Antibody Fv variants against a HigA family antidote protein

The binder covered a surface of helices and loops on a bacterial addiction module antidote protein of the HigA family, where hydrophobic side chains lay beside acidic ones. All structures and binding outcomes here were computed predictions, not measurements.

Target: MRKIRRQPTHPGRIIQEDYLKPLSITIKTMAELVGVSRKTMSKIINGKGSVTPDMALRLSRAFDTTPDLWLNLQKNYDLWSAEKVSKEWKKVKPIPIYLLHSNGEINSEQAV

Starting Fv: VH: QVQLQESGPGLVKPSETLSLTCTVSGFSFTVYSDHWVRQAPGKGLEWLGVIYQDGSTSYNTPFTSRLTISVDTSKNQFSLKLSSVTAADTAVYYCARLGILYTMHWGQGTLVTVSS VL: EIVLTQSPDFQSVTPKEKVTITCRASQSLLSSRHWYQQKPDQSPKLLIKHISPLVSGIPSRFSGSGSGTDFTLTINSLEAEDAATYYCQQTYGTPWTFGQGTKLEIK

Folding the sequences together gives this model.
């Protein structure tokens, strides 16, 4: 399992290490700058809250980025987590391809 | 539009202290950090250090014993002092300000020559 | 100290061609990796911040990408005005460091 890939970095760590530290910005100041509560910002920074589309828009304005930068970080984190926590998706089989006969009947001979 | 301008002597004698001031004018964000970078003739960029708004500093390792970066917020200025200079300290010195939008604003640079 | 190593040191390039400059960090970094352009007798100019976002006013022929220890600057159709020295930079940890530079010339 671990040889496949490691856990993606939560967007909160990117914010803290790459955007806050180089300017010595506190969580309180960041929360004020983007117009959210300190609790909301702290949850995101600590990996306990998600970057929602609304938060991605706020971060994109604050840091002059696209909102997609933040949404993609959150998406990658969430997808990796879902792959590790749930096994039910592995049970879903590819949908078979059916070839219709010339008279409209379904031919399952090509189903896999 | 933030503008930065270095000022100070262009010639410094060996063993003396190199002293430069960066004057910041125009619009500036309320959140920033102030930096000094130098470039010896024909060489690459070398980061010297930073001063943050809380007054704390961080210096590049070779300079920790010789470098002081300070700020005068009332004049919108920050300064560099490099003691015990040698010919190896001859370079173009740049001041720079990193703002909240992650834009780096640079001065034009000033050549400082260390020579007898 | 985080060392940044650029490749190549020098490249002579025909206009309109694609140019790729690679920077390798001595350790894994997050997104605190940036690209500067410096023309002779000018101060450095920030092109790309945090791996890929383009600084306002920088032409779209410039792009950045990277993961792990490696990141790249790409110029998709070189213009004559792009002849310069390019530096990568990291701001992940102090001391902040620059790569040694890559000089691009026009053939």
């Amino acid at each position: 399992m671990r040889k496949i890939r490691r856990q993606p970095t939560h967007p909160g760590r990117i914010i803290q290490e790459d955007y806050l530290k180089p300017l010595s910005i506190t969580i309180k100041t960041m929360a004020e700058l983007v117009g959210v509560s300190r609790k909301t910002m702290s949850k995101i920074i600590n990996g306990k809250g998600s970057v929602t589309p609304d938060m991605a828009l706020r971060l994109s304005r604050a840091f002059d980025t696209t909102p997609d930068l933040w949404l993609n970080l959150q998406k990658n984190y969430d997808l990796w987590s879902a792959e590790k926590v749930s096994k039910e998706w592995k049970k879903v089989k590819p949908i078979p391809i059916y070839l219709l006969h010339s008279n409209g009947e379904i031919n399952s001979e090509q189903a896999v | 539009q933030v503008q930065l301008q270095e000022s100070g002597p262009g010639l410094v004698k060996p063993s003396e202290t190199l002293s430069l001031t960066c004057t910041v004018s125009g619009f500036s964000f309320t959140v920033y950090s102030d930096h000094w970078v130098r470039q010896a003739p024909g060489k690459g960029l070398e980061w010297l250090g930073v001063i943050y708004q809380d007054g704390s500093t961080s210096y590049n390792t070779p300079f920790t014993s010789r470098l002081t970066i300070s700020v005068d917020t009332s004049k919108n200025q920050f300064s560099l002092k490099l003691s015990s200079v040698t010919a190896a300290d001859t370079a173009v010195y740049y001041c720079a300000r990193l703002g909240i939008l992650y834009t780096m604003h640079w001065g034009q640079g000033t050549l400082v020559t260390v020579s007898s | 100290e985080i060392v940044l190593t650029q490749s190549p040191d020098f490249q002579s390039v025909t206009p309109k061609e694609k140019v790729t400059i690679t920077c390798r960090a001595s350790q894994s970094l997050l997104s605190s990796r940036h690209w500067y352009q410096q023309k002779p007798d000018q101060s450095p100019k920030l092109l790309i911040k945090h791996i890929s976002p383009l600084v306002s006013g920088i032409p779209s022929r410039f792009s950045g990408s990277g993961s792990g220890t490696d990141f790249t600057l790409t110029i998709n159709s070189l213009e004559a005005e792009d002849a310069a020295t390019y530096y990568c930079q990291q701001t992940y940890g102090t001391p902040w460091t620059f790569g040694q530079g890559t000089k691009l010339e026009i053939k």

Binder residues carry H: (heavy chain) or L: (light chain), and target residues have no prefix. Numbering is sequential along each chain.

The first candidate carried S to T at position H:33 and Y to T at position H:52. It was predicted to bind far less strongly than the starting design, which remained the incumbent. H:S33 had hydrogen-bonded to the P22 backbone, and H:Y52 had rested against L23 and S24. The variant could not be placed reliably, and neither mutation could be blamed alone.

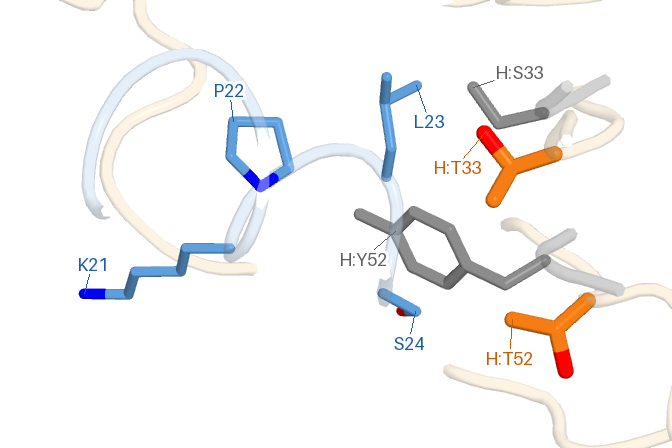
Threonines at H:33 and H:52 near P22, L23 and S24, with old side chains gray, new ones orange and target residues blue. Throughout, dashed lines are the polar contacts of just the one model drawn; only those that persist from model to model count as bonds in the text.

Next came Y to M at position H:102 and L to G at position L:30. Predicted binding fell sharply. The tyrosine had touched Y19 and P22, and the leucine T9, R13, I14 and E17. No dependable pose emerged, but glycine has no side chain to cover that patch.

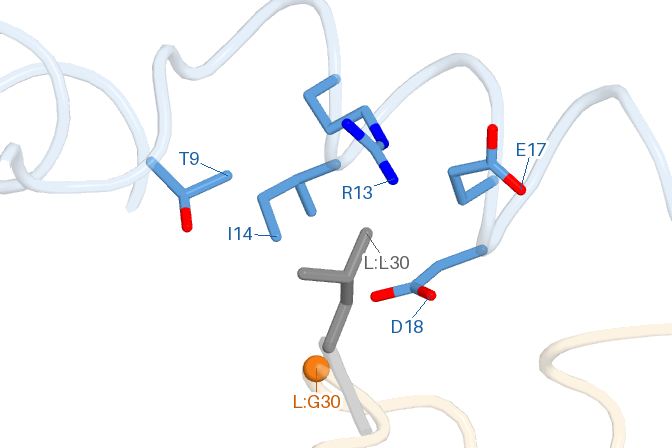
L to G at position L:30, near R13, I14 and E17.

Y to V at position H:32, in CDR-H1, was computed to be highly unfavorable. The tyrosine had only grazed L23, so contacts did not explain the result. Its ring may have supported the loop's shape.

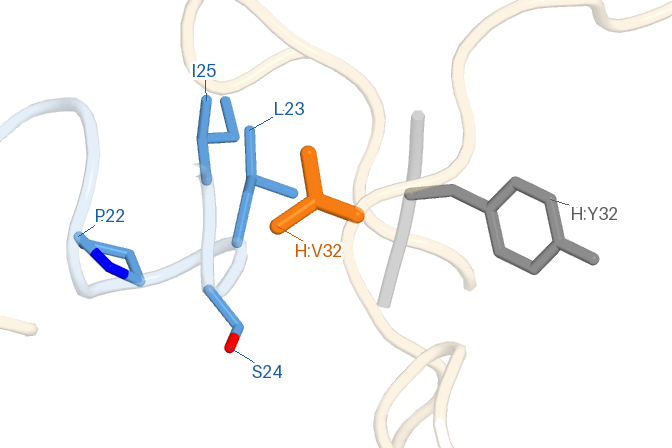
Y to V at position H:32, overlaid on the incumbent's pose near L23.

With Y to S at position H:52 and I to Y at position H:100, the Fv was expected to bind much more weakly. Serine removed the ring beside L23 and S24, while tyrosine added bulk where isoleucine had met L33. Either could have mattered, and the binding geometry was uncertain.

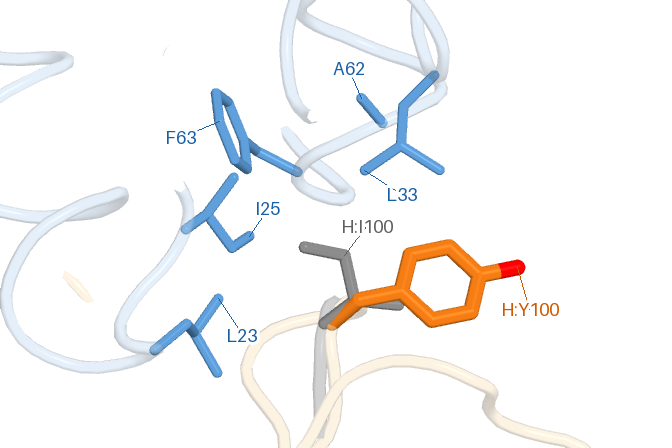
I to Y at position H:100, near L23, L33 and F63.

After L to V at position H:101, S to V at position L:31 and S to I at position L:32, modelled binding was greatly reduced. The leucine had touched D64, and both serines had hydrogen-bonded to D18. The variant had no clear pose, possibly because hydrophobic side chains cannot replace hydroxyls beside a carboxylate.

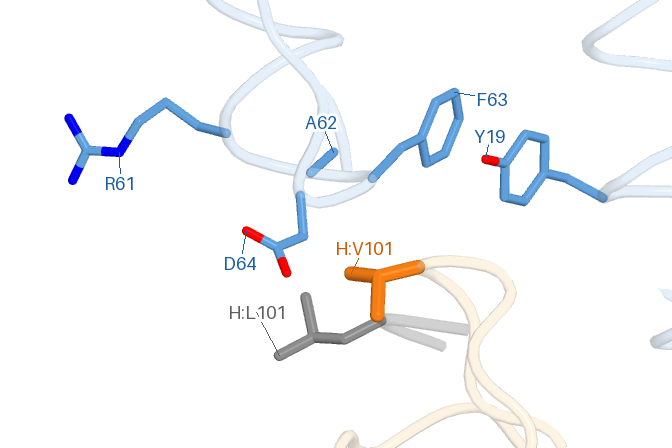
L to V at position H:101, near F63 and D64.

Combining I to L at position H:100, Y to M at position H:102 and S to N at position L:32 was predicted to be very unfavorable. The original residues had met L33, the Y19 and P22 pair, and D18, respectively. Asparagine may have been too long to reproduce serine's hydrogen bonding, though the new contacts were unresolved.

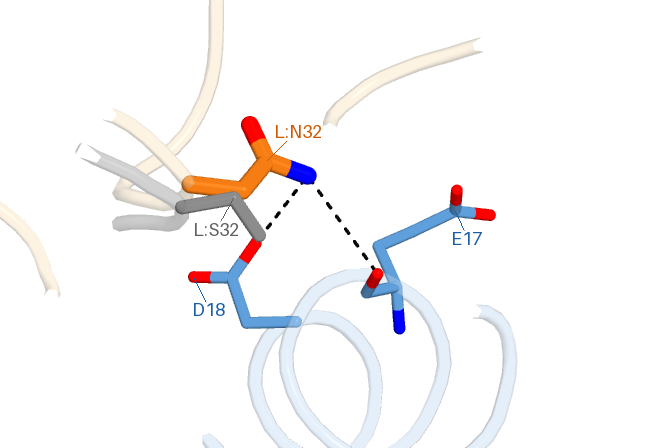
S to N at position L:32, near E17 and D18.

A candidate with I to V at position H:100, Y to I at position H:102 and H to K at position L:50 was computed to bind far more weakly. Besides altering CDR-H3, it replaced a histidine that had lain against Y19 and hydrogen-bonded to it and the D18 backbone. Flexible lysine may have imitated that ring poorly, but no trustworthy pose was available.

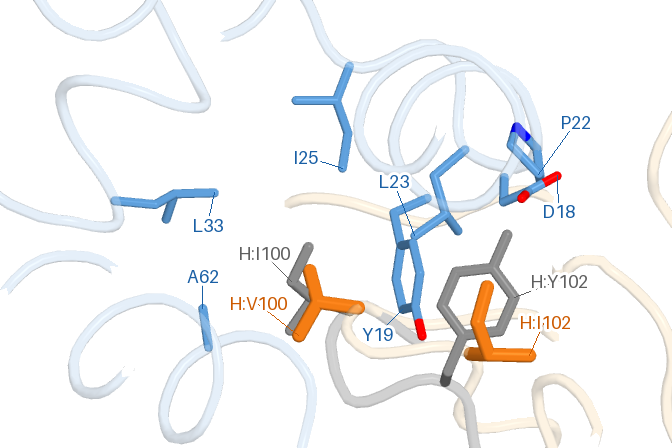
Valine at H:100 and isoleucine at H:102, overlaid on the incumbent's pose near Y19, P22 and L33.

With Y to M at position H:102 alone, predicted binding improved, and this candidate became the incumbent. Methionine kept the contacts with Y19 and P22, and H:L98 now reached P22 too, suggesting that a flexible hydrophobic side chain allowed closer packing. The earlier losses involving this methionine therefore pointed to its companions: glycine at L:30, and the H:100 and L:32 pair.

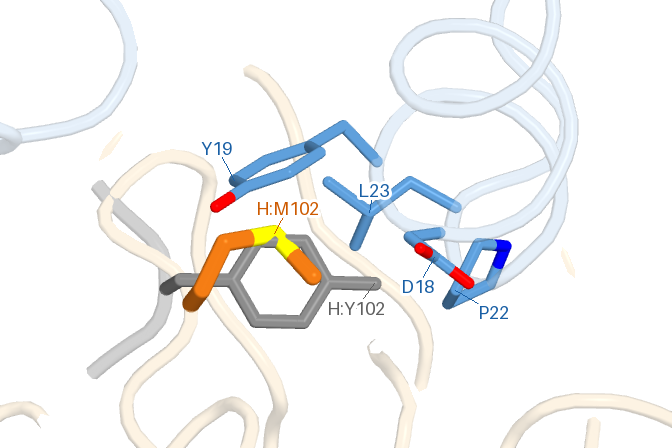
Y to M at position H:102, near Y19 and P22.

Together, Y to H at position H:32, S to W at position H:33 and M to G at position H:102 were modelled as strongly unfavorable. The complex was poorly defined. Tryptophan may have crowded serine's place beside P22 and L23, while glycine gave up the methionine's packing.

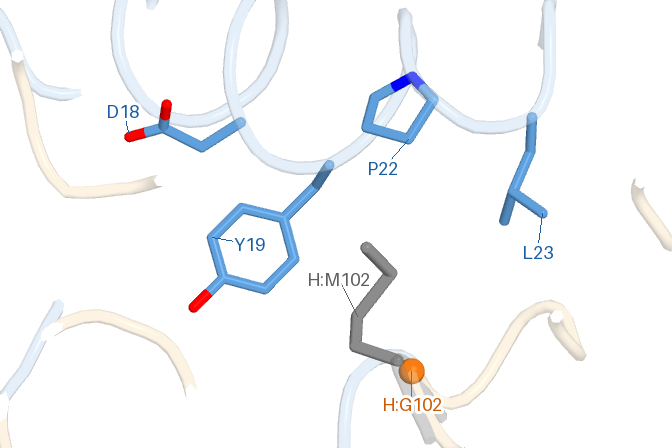
M to G at position H:102, overlaid on the incumbent's pose near Y19 and P22.

The candidate with Y to S at position H:32, S to G at position H:33 and L to Y at position L:30 was expected to bind much less strongly. It lacked the H:32 ring and the hydroxyl that had bonded to P22, and brought more bulk to the position facing R13, I14 and E17. Its placement was unreliable, and these effects could not be separated.

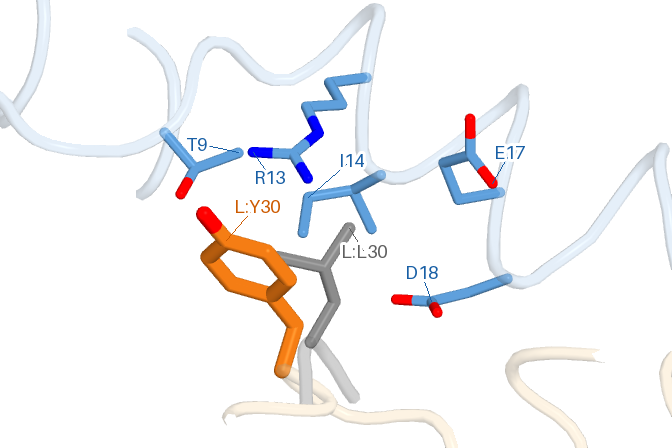
L to Y at position L:30, overlaid on the incumbent's pose near R13, I14 and E17.

Following S to F at position H:33, Y to E at position H:52 and Y to V at position L:92, computed binding dropped steeply. The side chains that had hydrogen-bonded to P22 and R13 were gone, and a charge replaced the ring beside L23. Any of these might explain the lack of a settled pose.

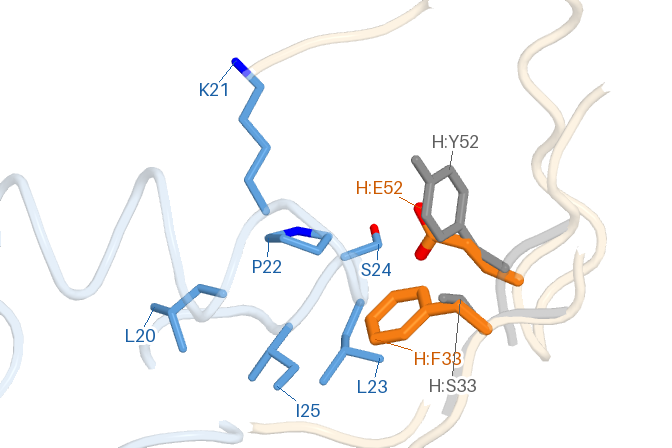
Phenylalanine at H:33 and glutamate at H:52, overlaid on the incumbent's pose near P22, L23 and S24.

G to L at position H:99, S to R at position L:32 and Y to E at position L:92 were jointly predicted to be highly unfavorable. The glycine had skimmed L23, while the serine and tyrosine had hydrogen-bonded to D18 and R13. New contacts could not be assigned, but charges complementary to those partners were apparently not enough.

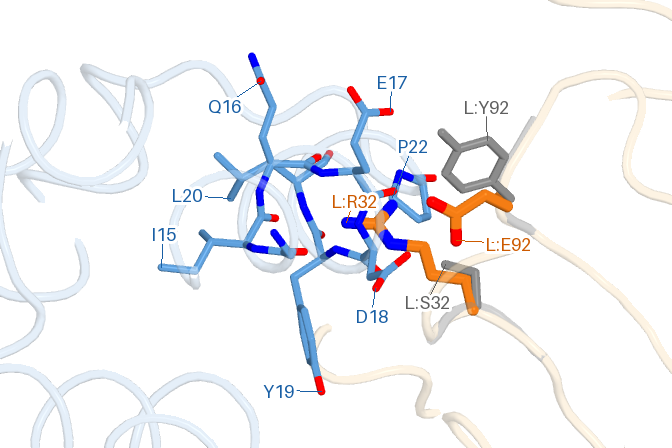
Arginine at L:32 and glutamate at L:92, overlaid on the incumbent's pose near E17 and D18.

With L to R at position H:101 and P to Q at position L:53, the Fv was predicted to bind more strongly, and both mutations were carried forward. Arginine kept the D64 contact and added F63, perhaps helped by its positive charge near the aspartate. The incumbent's proline had made no lasting contact, whereas glutamine hydrogen-bonded to Y19 as L:H50 lost its own bond to that residue. Neither mutation was tested alone.

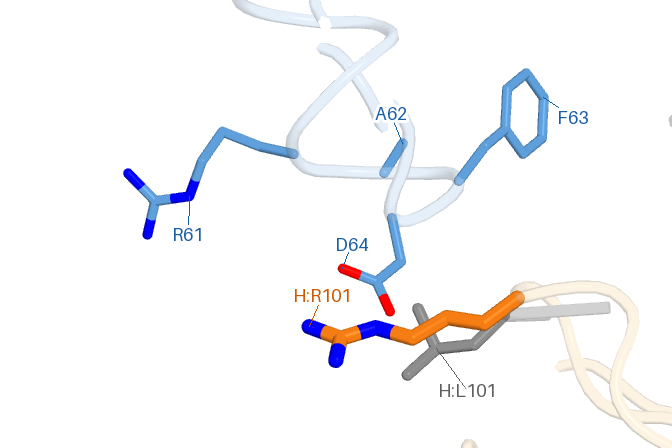
L to R at position H:101, near F63 and D64.

After Y to F at position H:32, S to Y at position L:31 and K to I at position L:49, modelled binding improved, giving a new incumbent. L:Y31 gave up serine's side-chain hydrogen bond to D18 but kept the backbone one, and lay against I14, D18 and L69. H:F32 still only brushed L23, and L:I49 lost the lysine's marginal contact with F63 and D64. Elsewhere, L:H50 regained its bond to Y19 and L:Y92 reached E17. The added packing was a plausible cause, though not isolated.

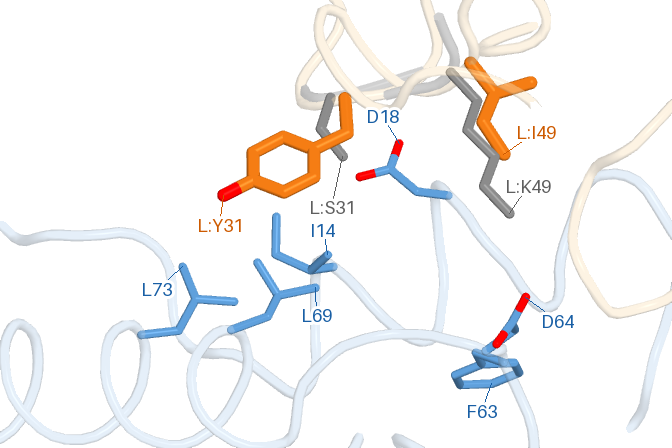
Tyrosine at L:31 and isoleucine at L:49, with I14, D18, D64 and L69.

Reverting F to Y at position H:32 had essentially no predicted effect, so the incumbent kept phenylalanine. Both rings made only glancing contact with L23. The hydroxyl seemed dispensable, which suggested that the preceding gain came from the light-chain mutations.

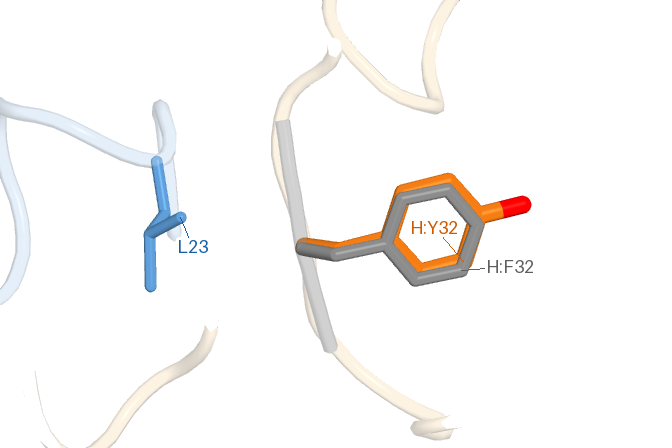
F to Y at position H:32, beside L23.

A candidate with F to V at position H:32, Y to W at position H:52 and Y to T at position L:31 was computed to bind far less strongly. It enlarged the ring beside L23 and S24, removed the one against I14 and L69, and yielded no reliable complex. Valine at H:32 had already been damaging alone, so the other mutations could not be judged.

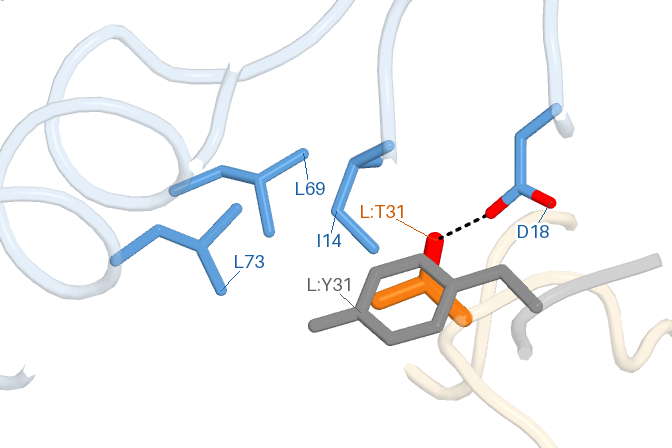
Y to T at position L:31, near I14, D18 and L69.

The best design overall carried H:F32, H:R101, H:M102, L:Y31, L:I49 and L:Q53. It had a confidently modelled interface and was predicted to bind far better than the start.

Final Fv: VH: QVQLQESGPGLVKPSETLSLTCTVSGFSFTVFSDHWVRQAPGKGLEWLGVIYQDGSTSYNTPFTSRLTISVDTSKNQFSLKLSSVTAADTAVYYCARLGIRMTMHWGQGTLVTVSS VL: EIVLTQSPDFQSVTPKEKVTITCRASQSLLYSRHWYQQKPDQSPKLLIIHISQLVSGIPSRFSGSGSGTDFTLTINSLEAEDAATYYCQQTYGTPWTFGQGTKLEIK

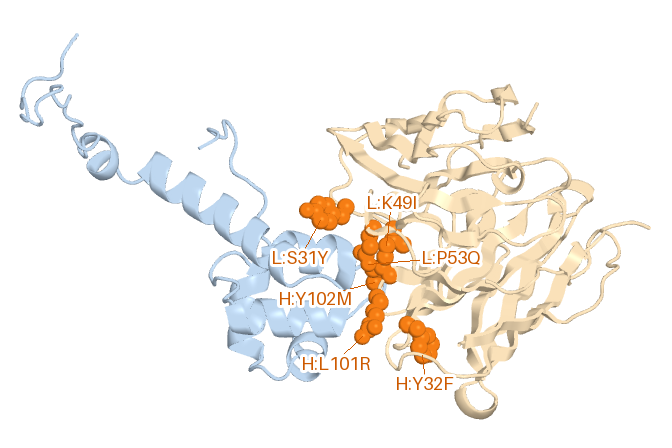
The final complex, with the target pale blue, the binder pale orange and side chains differing from the start as orange spheres.

The predictions favored hydrophobic cover over Y19, P22 and L23, supplied by H:V31, H:Y52, H:L98, H:I100, L:W96 and H:M102, where methionine outperformed tyrosine. Around I14 they favored leucine at L:30 and, less certainly, tyrosine at L:31. The best design also kept small hydrogen-bonding serines at H:33 and L:32 for the P22 backbone and D18, and polar rings at L:50 and L:92 for Y19 and R13. Arginine at H:101, beside F63 and D64, was favored together with glutamine at L:53, and H:32 suited phenylalanine or tyrosine. The clearest things to avoid were valine at H:32 and glycine at L:30. Replacing H:S33, H:Y52, H:I100, L:S32 or L:Y92 always accompanied large predicted losses, but was only tested alongside other mutations.